# Point mutants of a minibinder against a PaaX-like repressor domain

The target was the transcriptional repressor PaaX-like central Cas2-like domain-containing protein from Bacteria candidate phyla.

Target sequence: MSGSDALNFYKPKTPAQWLIFLAAIGLTLTSPVGTRAFLKELNKHILKSQHDKNIKYESVQLSRALYGLKKRRMIKIRKIGDKTIIELTEKGKRRKLKYDVEHIKIPKQDKWDGKWRMIMFDIPESEKFAREALREKLKNLGFAQFQKSIWIYPYPCENEIDFVTEFFSIAKHVNLITVKIDDDRPLRAEFNL

Starting binder sequence: NKELEKEALKALEDKDKATKRDTDVFHANGGDADAPEVKKAAKELKEAKAELKKKLDEYEASQ

Predicted complex (target, then binder):
Amino acid sequence: MSGSDALNFYKPKTPAQWLIFLAAIGLTLTSPVGTRAFLKELNKHILKSQHDKNIKYESVQLSRALYGLKKRRMIKIRKIGDKTIIELTEKGKRRKLKYDVEHIKIPKQDKWDGKWRMIMFDIPESEKFAREALREKLKNLGFAQFQKSIWIYPYPCENEIDFVTEFFSIAKHVNLITVKIDDDRPLRAEFNL
Amino acid sequence: NKELEKEALKALEDKDKATKRDTDVFHANGGDADAPEVKKAAKELKEAKAELKKKLDEYEASQ
Repeated sequence: MSGSDALNFYKPKTPAQWLIFLAAIGLTLTSPVGTRAFLKELNKHILKSQHDKNIKYESVQLSRALYGLKKRRMIKIRKIGDKTIIELTEKGKRRKLKYDVEHIKIPKQDKWDGKWRMIMFDIPESEKFAREALREKLKNLGFAQFQKSIWIYPYPCENEIDFVTEFFSIAKHVNLITVKIDDDRPLRAEFNL
Repeated sequence: NKELEKEALKALEDKDKATKRDTDVFHANGGDADAPEVKKAAKELKEAKAELKKKLDEYEASQ
């Protein structure tokens, strides 16, 4: 699964989340760290990454978020020539993955393709916490539970399920198939299709 | 010292280009992470990021 920005599973809502998102891309600025110009440039990148271009943070909010992330070693700030580079550390990458799992959502389709996505798993008791975490995530994602370890959903979700199961290290125990069901009237009623 | 700076700046430019290509290729393939072209772009981006880290480390050690 690519960790690229094209697979952004959530929209950042705080200055710290925005900095983590931008650092994951590899954020480069041309202003000296800690200056007003630097903080203004950060805001420009945040605005550029938003469709509505309405959220702009005060300099003190950005400065506090930046310092906090640096102090916790979530980001590393590097300087080369007149450029400043903000990158995620390995710790920061793990924090972003946790945020992605916590906020992941499956895009709703305008039209249903007439097919069902069925998740089947047989997770050993030694992985009990991962098994229960998967069940809770499937419920929050809107899956219908037909048996303890058989869940169904109407929309494409392979990328989201691969991401979640890889995060919990249980992907080898989980199968996702796409099927057509001859008599799916009860399922369609459940999902209002 | 100046040679290391030029090398680090080149690596940064290469990483930025690979980032854009990775995003464009992913979008052009409908978000299919298993498409061969998507995998290739992701690999090239990973390599560009590793080269940038190496060049920045070398430059900083020379300071």

All structures and binding outcomes reported here were computed by prediction, and none was measured.

## 1. Phe26Leu

Phe26, in the binder's first helix, packed against Ala6 and Leu7 near the target's N-terminus. Introducing leucine produced no appreciable shift in predicted binding, and the starting design remained the parent, the best design so far.

Leu26 only grazed target Asp5. The aromatic ring was apparently dispensable at this stage, at least when another sizeable hydrophobic side chain replaced it.

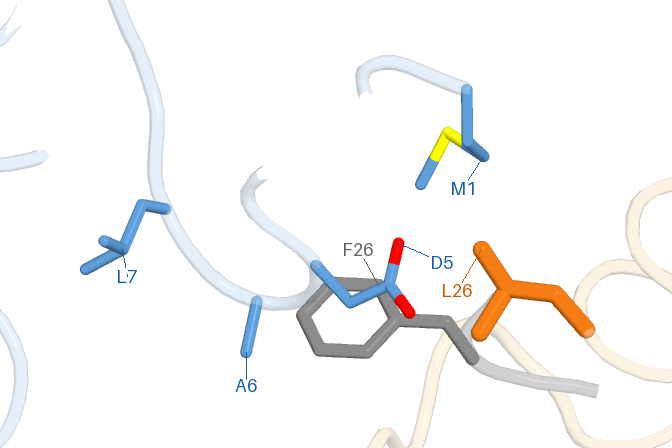
Phe26Leu beside target Met1, Asp5, Ala6 and Leu7, with the old side chain in gray, the new one in orange and target residues in blue. Each close-up shows one of several predicted models, with close polar atoms joined by dashes; some don't hold up in repeat predictions, and the text doesn't count them.

## 2. Glu5Ser

Glu5, near the start of the first helix, lay against Ile80 on a target strand. The predicted result of changing it to serine was a loss, and the parent was kept.

The mutant could not be placed reliably on the target, so its contacts could not be read. Serine lacks both the reach and the negative charge of glutamate, and either could have mattered.

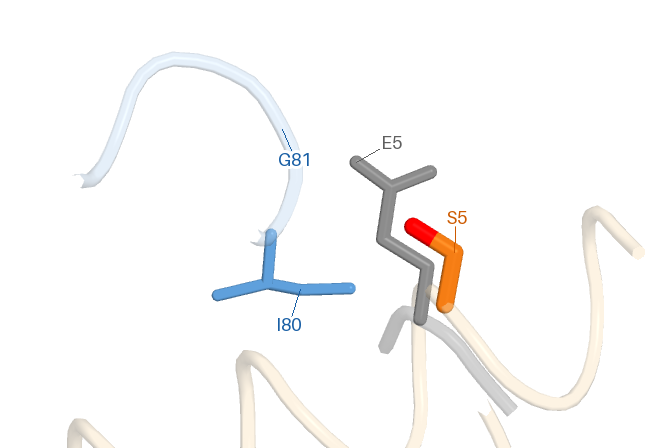
Glu5Ser with target Ile80 and Gly81.

## 3. Asp22Pro

Asp22, in the first helix, had no consistent contact with the target. With proline in its place, predicted affinity held, and the parent was unchanged.

Pro22 also found no lasting partner, although the binder shifted on the target. Proline usually strains a helix because it cannot donate a backbone hydrogen bond, but no net cost appeared here.

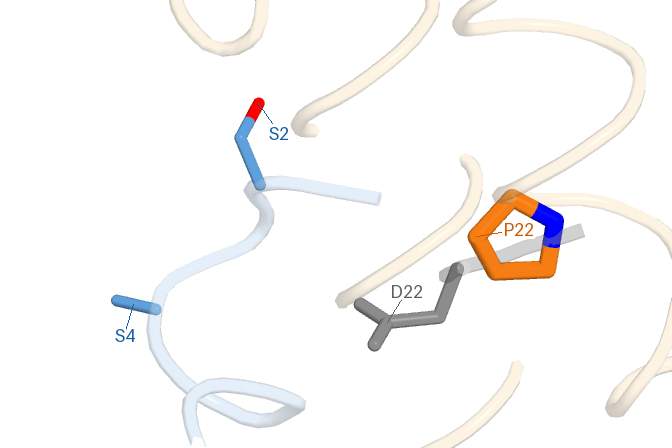
Asp22Pro with target Ser2 and Ser4.

## 4. Leu12Tyr

Leu12, in the first helix, packed against target Lys83 and Ile85. With tyrosine there, the computed outcome was far worse, and the mutation was discarded.

No dependable binding pose emerged. Leucine suits the nonpolar surface formed by an isoleucine and the stem of a lysine, and the longer, rigid tyrosine probably did not fit the same space.

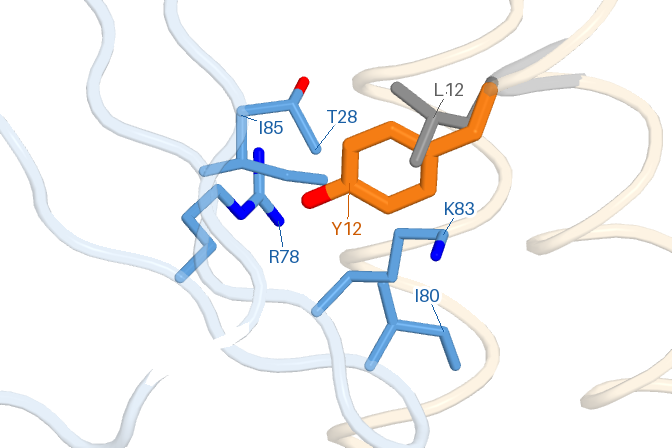
Leu12Tyr, superposed on the parent's pose, with target Thr28, Arg78, Ile80, Lys83 and Ile85.

## 5. Asp16Glu

Asp16, in the first helix, made only glancing contact with target Thr28. Following its replacement by glutamate, predicted affinity increased, and this mutant became the parent.

Glu16 still only brushed Thr28. Elsewhere, binder Asp34 came near target Asp162 and binder Lys53 near target Arg78, both like-charge pairings, so the contacts did not explain the gain. Glutamate favors helices more than aspartate does and may have steadied this one.

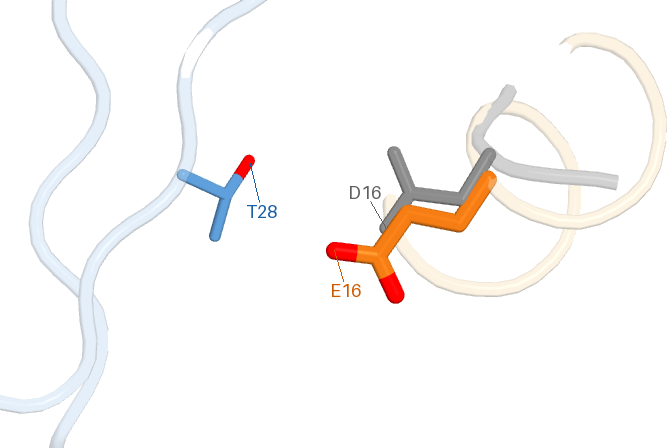
Asp16Glu with target Thr28.

## 6. Asp22Met

In the new parent, Asp22 lightly touched target Ser2 and Gly3. Methionine was predicted to be detrimental to binding and was not carried forward.

Met22 made no persistent contact and the binder moved, taking its Asp34 away from target Glu158 and Asp162 without net benefit. Since proline had been tolerated when position 22 had no steady partner, the aspartate may have begun to matter only as it approached the target's N-terminus.

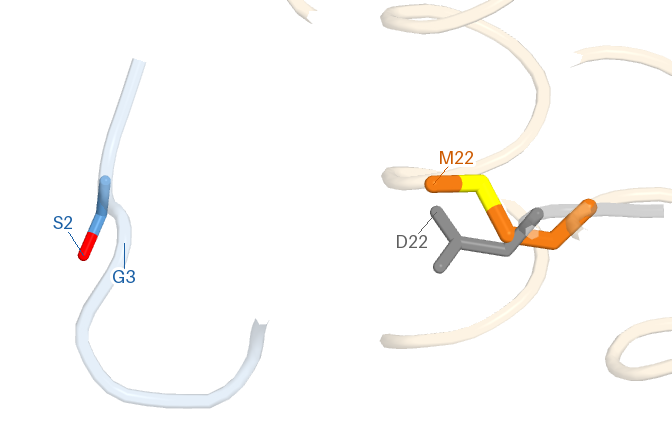
Asp22Met with target Ser2 and Gly3.

## 7. Asp34Asn

Asp34, in the loop between the binder's helices, sat close to the similarly charged target residues Glu158 and Asp162. Introducing asparagine improved predicted binding, and the mutation joined Asp16Glu in the parent.

Asn34 formed a hydrogen bond with target Asp162. The amide preserves the size of aspartate while removing its charge and adding a donor, which likely turned repulsion into attraction. Binder Asp22 and His27 also gained hydrogen bonds to the target backbone, at Ser4 and Ser2 respectively.

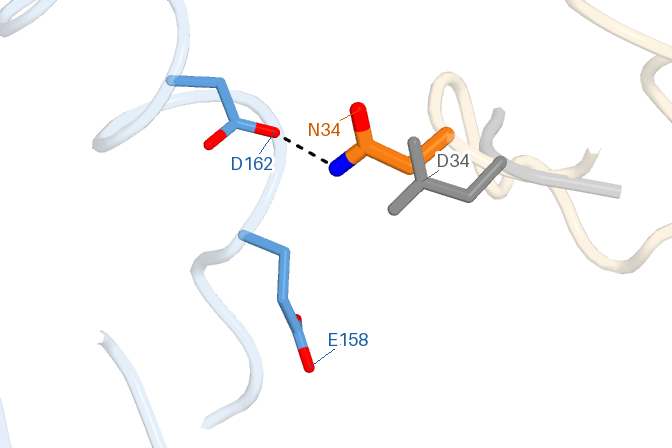
Asp34Asn with target Glu158 and Asp162.

## 8. Phe26Thr

Binder Phe26 now rested on target Gly3, Ser4 and Leu7. The computed verdict on threonine was a loss, and phenylalanine was retained.

Thr26 had no consistent contact, and hydrogen bonds disappeared from binder Lys15 to target Gly26, from binder Asp22 to target Ser4 and from binder His27 to target Ser2. Threonine is smaller and more polar than phenylalanine or the previously tolerated leucine, and was probably a poorer support for the target's N-terminal segment.

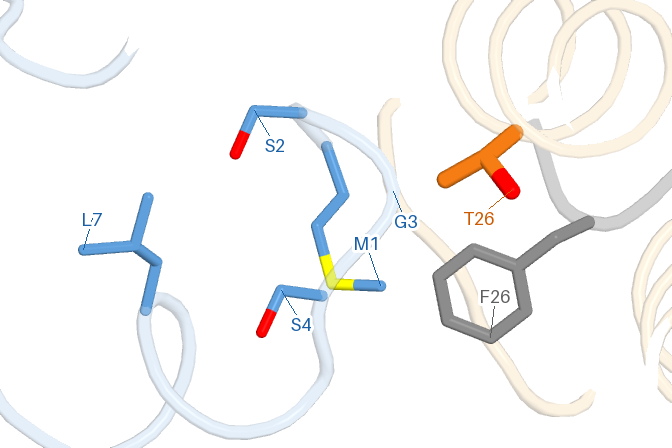
Phe26Thr with target Met1, Ser2, Gly3, Ser4 and Leu7.

## 9. Glu5Lys

Binder Glu5 still packed against target Ile80. When its charge was reversed with lysine, predicted affinity fell sharply, and the parent stood.

Lys5 kept the Ile80 contact, so reach alone was evidently insufficient. Farther away, binder Asp22 and His27 lost hydrogen bonds to target Ser4 and Ser2. Ile80 lies among the target's basic Arg78, Lys79 and Lys83, so a preference for negative charge would fit both this result and that of serine, although Glu5 showed no salt bridge.

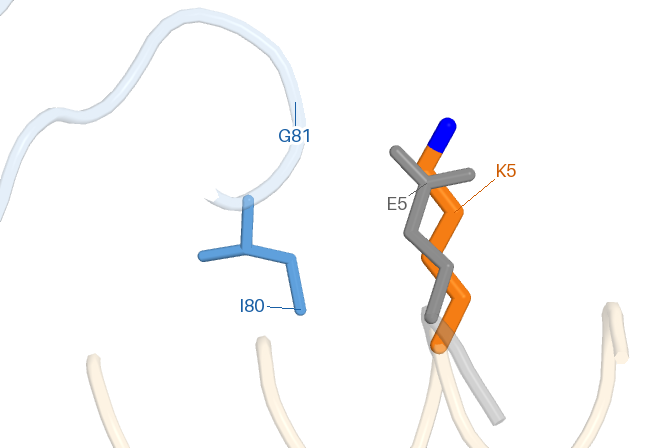
Glu5Lys with target Ile80 and Gly81.

## 10. Phe26His

This mutation replaced the binder ring lying on target Gly3, Ser4 and Leu7 with a smaller, polar one. The mutant was predicted to bind worse and was set aside.

His26 only skimmed target Gly3, and the hydrogen bonds from binder His27 to target Ser2 and from binder Asn34 to target Asp162 were lost. Together with leucine and threonine, this suggested that hydrophobic bulk mattered more than aromaticity, though leucine had been tested in an earlier parent.

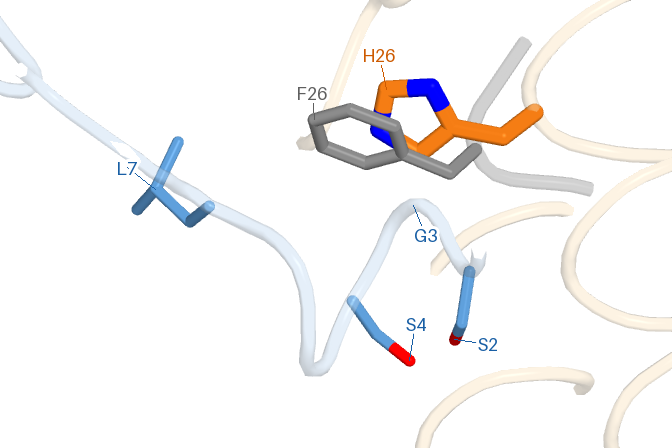
Phe26His with target Ser2, Gly3, Ser4 and Leu7.

## 11. Asp22Ser

Binder Asp22 by now hydrogen-bonded to both the backbone and side chain of target Ser4, despite lying near the acidic target Asp5. With serine substituted, modelled affinity decreased relative to the parent, which was kept.

Ser22 did not engage the target steadily. Binder Phe26 lost its packing on target Ser4, and binder His27 and Asn34 lost their bonds to target Ser2 and Asp162. Once the N-terminal segment was within reach, a carboxylate apparently held it better than either a short hydroxyl or methionine.

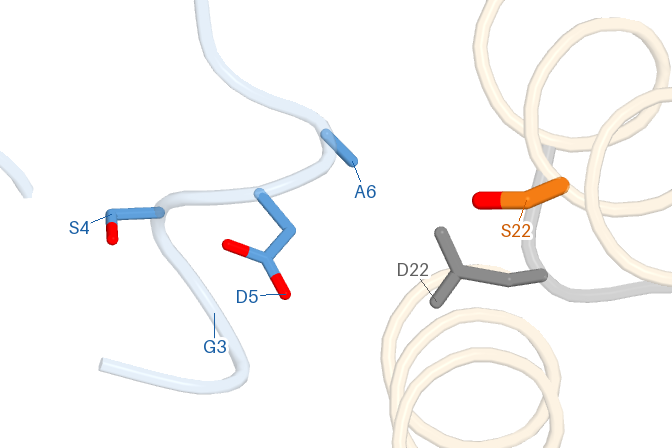
Asp22Ser with target Gly3, Ser4, Asp5 and Ala6.

## 12. Lys53Arg

Lys53, in the binder's second helix, lay near the like-charged target Arg78. Arginine was predicted to be neutral for binding and was not adopted.

Arg53 formed salt bridges with target Glu87 and Glu90 and a hydrogen bond to the target's Leu88 backbone. However, it remained near Arg78 and also approached target Lys93, while binder Glu16, His27 and Asn34 lost hydrogen bonds to target Thr28, Ser2 and Asp162. The gains and losses may have cancelled.

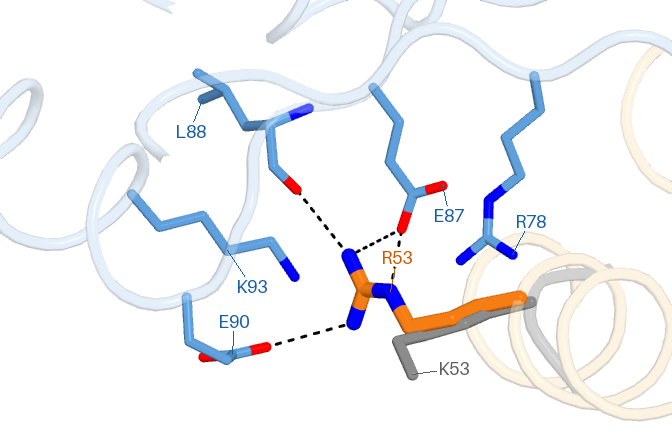
Lys53Arg with target Arg78, Glu87, Leu88, Glu90 and Lys93.

## 13. Glu5Met

Here binder Glu5, which lay against target Ile80, was exchanged for an uncharged side chain of similar length. Introducing methionine caused a large decline in predicted binding, and glutamate stayed.

The mutant's placement on the target was uncertain. Methionine would ordinarily suit an isoleucine neighbor, so the result argued against a purely hydrophobic role. Serine, lysine and methionine all lack the carboxylate, which was the simplest common explanation.

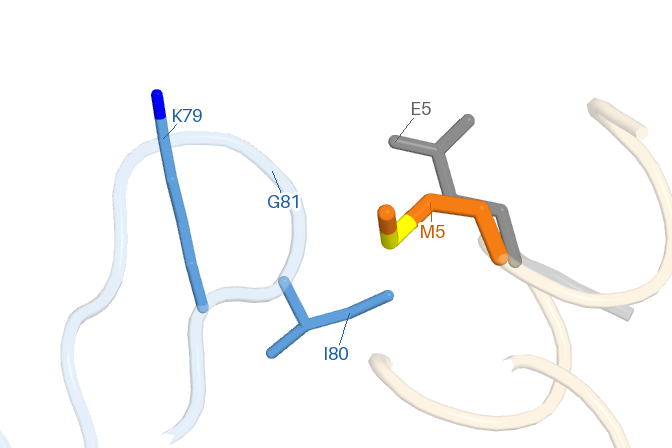
Glu5Met, superposed on the parent's pose, with target Lys79, Ile80 and Gly81.

## 14. Lys49Arg

Lys49, in the second helix, formed a salt bridge with target Asp5 and a hydrogen bond to the backbone of target Ala24. The predicted effect of arginine was neutral, leaving the parent in place.

Arg49 preserved the salt bridge and bonded instead to the backbone of target Ile25, against which it also packed. Other contacts around the target's N-terminus rearranged. Either long, positive side chain appeared able to link Asp5 with the nearby backbone.

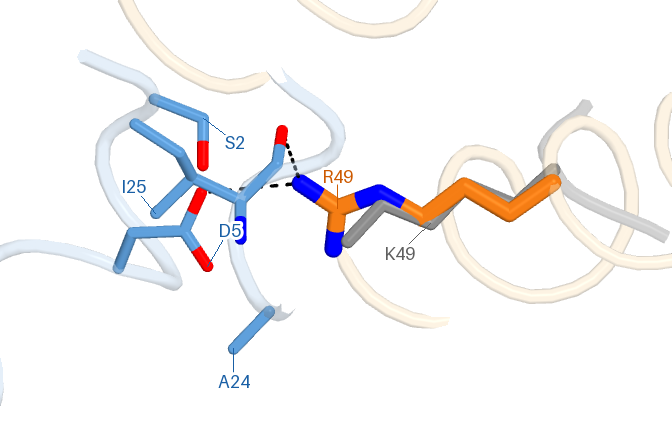
Lys49Arg with target Ser2, Asp5, Ala24 and Ile25.

## 15. Lys39His

Lys39, in the second helix, had no stable contact with the target. As a result of its change to histidine, predicted affinity increased, and the mutant became the parent, retaining Asp16Glu/Asp34Asn.

His39 had no steady partner either, so any effect was presumably indirect. Binder Ala33 gained packing on target Leu7, binder Phe26 moved from target Gly3 and Ser4 to Ala6, and binder Asp22 switched its backbone partner from target Ser4 to Asp5. The contacts did not reveal why histidine caused this resettling.

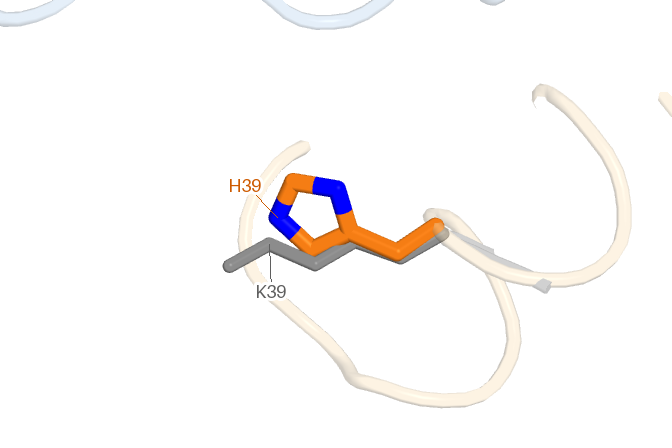
Lys39His, with no target residue close enough to be drawn.

## 16. Lys49Met

Binder Lys49 still joined target Asp5 and the Ala24 backbone. With methionine, the computed outcome was far worse, and the mutation was dropped.

Met49 packed on target Ile25 but made neither polar interaction, and the binder shifted. Binder Asp22 lost contacts with target Ser4 and Asp5, and new hydrogen bonds elsewhere did not compensate. Because arginine had been tolerated, a positive charge with hydrogen-bond donors was the likely requirement.

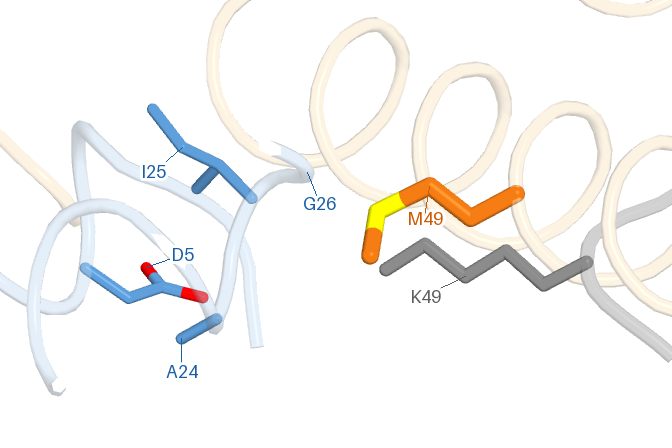
Lys49Met with target Asp5, Ala24, Ile25 and Gly26.

## Best design and interface requirements

The best design was Asp16Glu/Asp34Asn/Lys39His, predicted to bind far better than the starting design and with a confidently modelled interface.

Final binder sequence: NKELEKEALKALEDKEKATKRDTDVFHANGGDANAPEVHKAAKELKEAKAELKKKLDEYEASQ

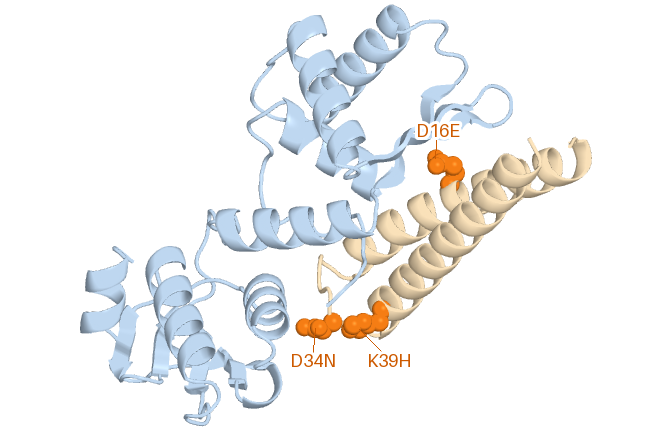
The final complex, with the target in pale blue, the binder in pale orange and the side chains that differ from the start as orange spheres.

On the target strands around Ile80 and Ile85, the predictions favored glutamate at binder position 5 and leucine over the bulkier tyrosine at 12. Binder Ala8, Leu9, Leu56 and Tyr59 completed the nonpolar packing, while binder Asp57 and Glu60 formed salt bridges with target Arg78, although these positions were not varied.

At the target's N-terminal segment, the predictions favored aspartate at binder position 22, a large hydrophobic residue at 26, and lysine or arginine at 49 to pair with target Asp5. Facing target Glu158 and Asp162, they favored a neutral hydrogen-bond donor, asparagine, at binder position 34. Binder Glu16 and His39 were also preferred, for less clear reasons.

The changes to avoid, according to the predictions, were loss of the charge at binder positions 5 or 49, added bulk at 12, small or polar residues at 26, removal of Asp22 once it had engaged the target, and an acidic side chain at 34.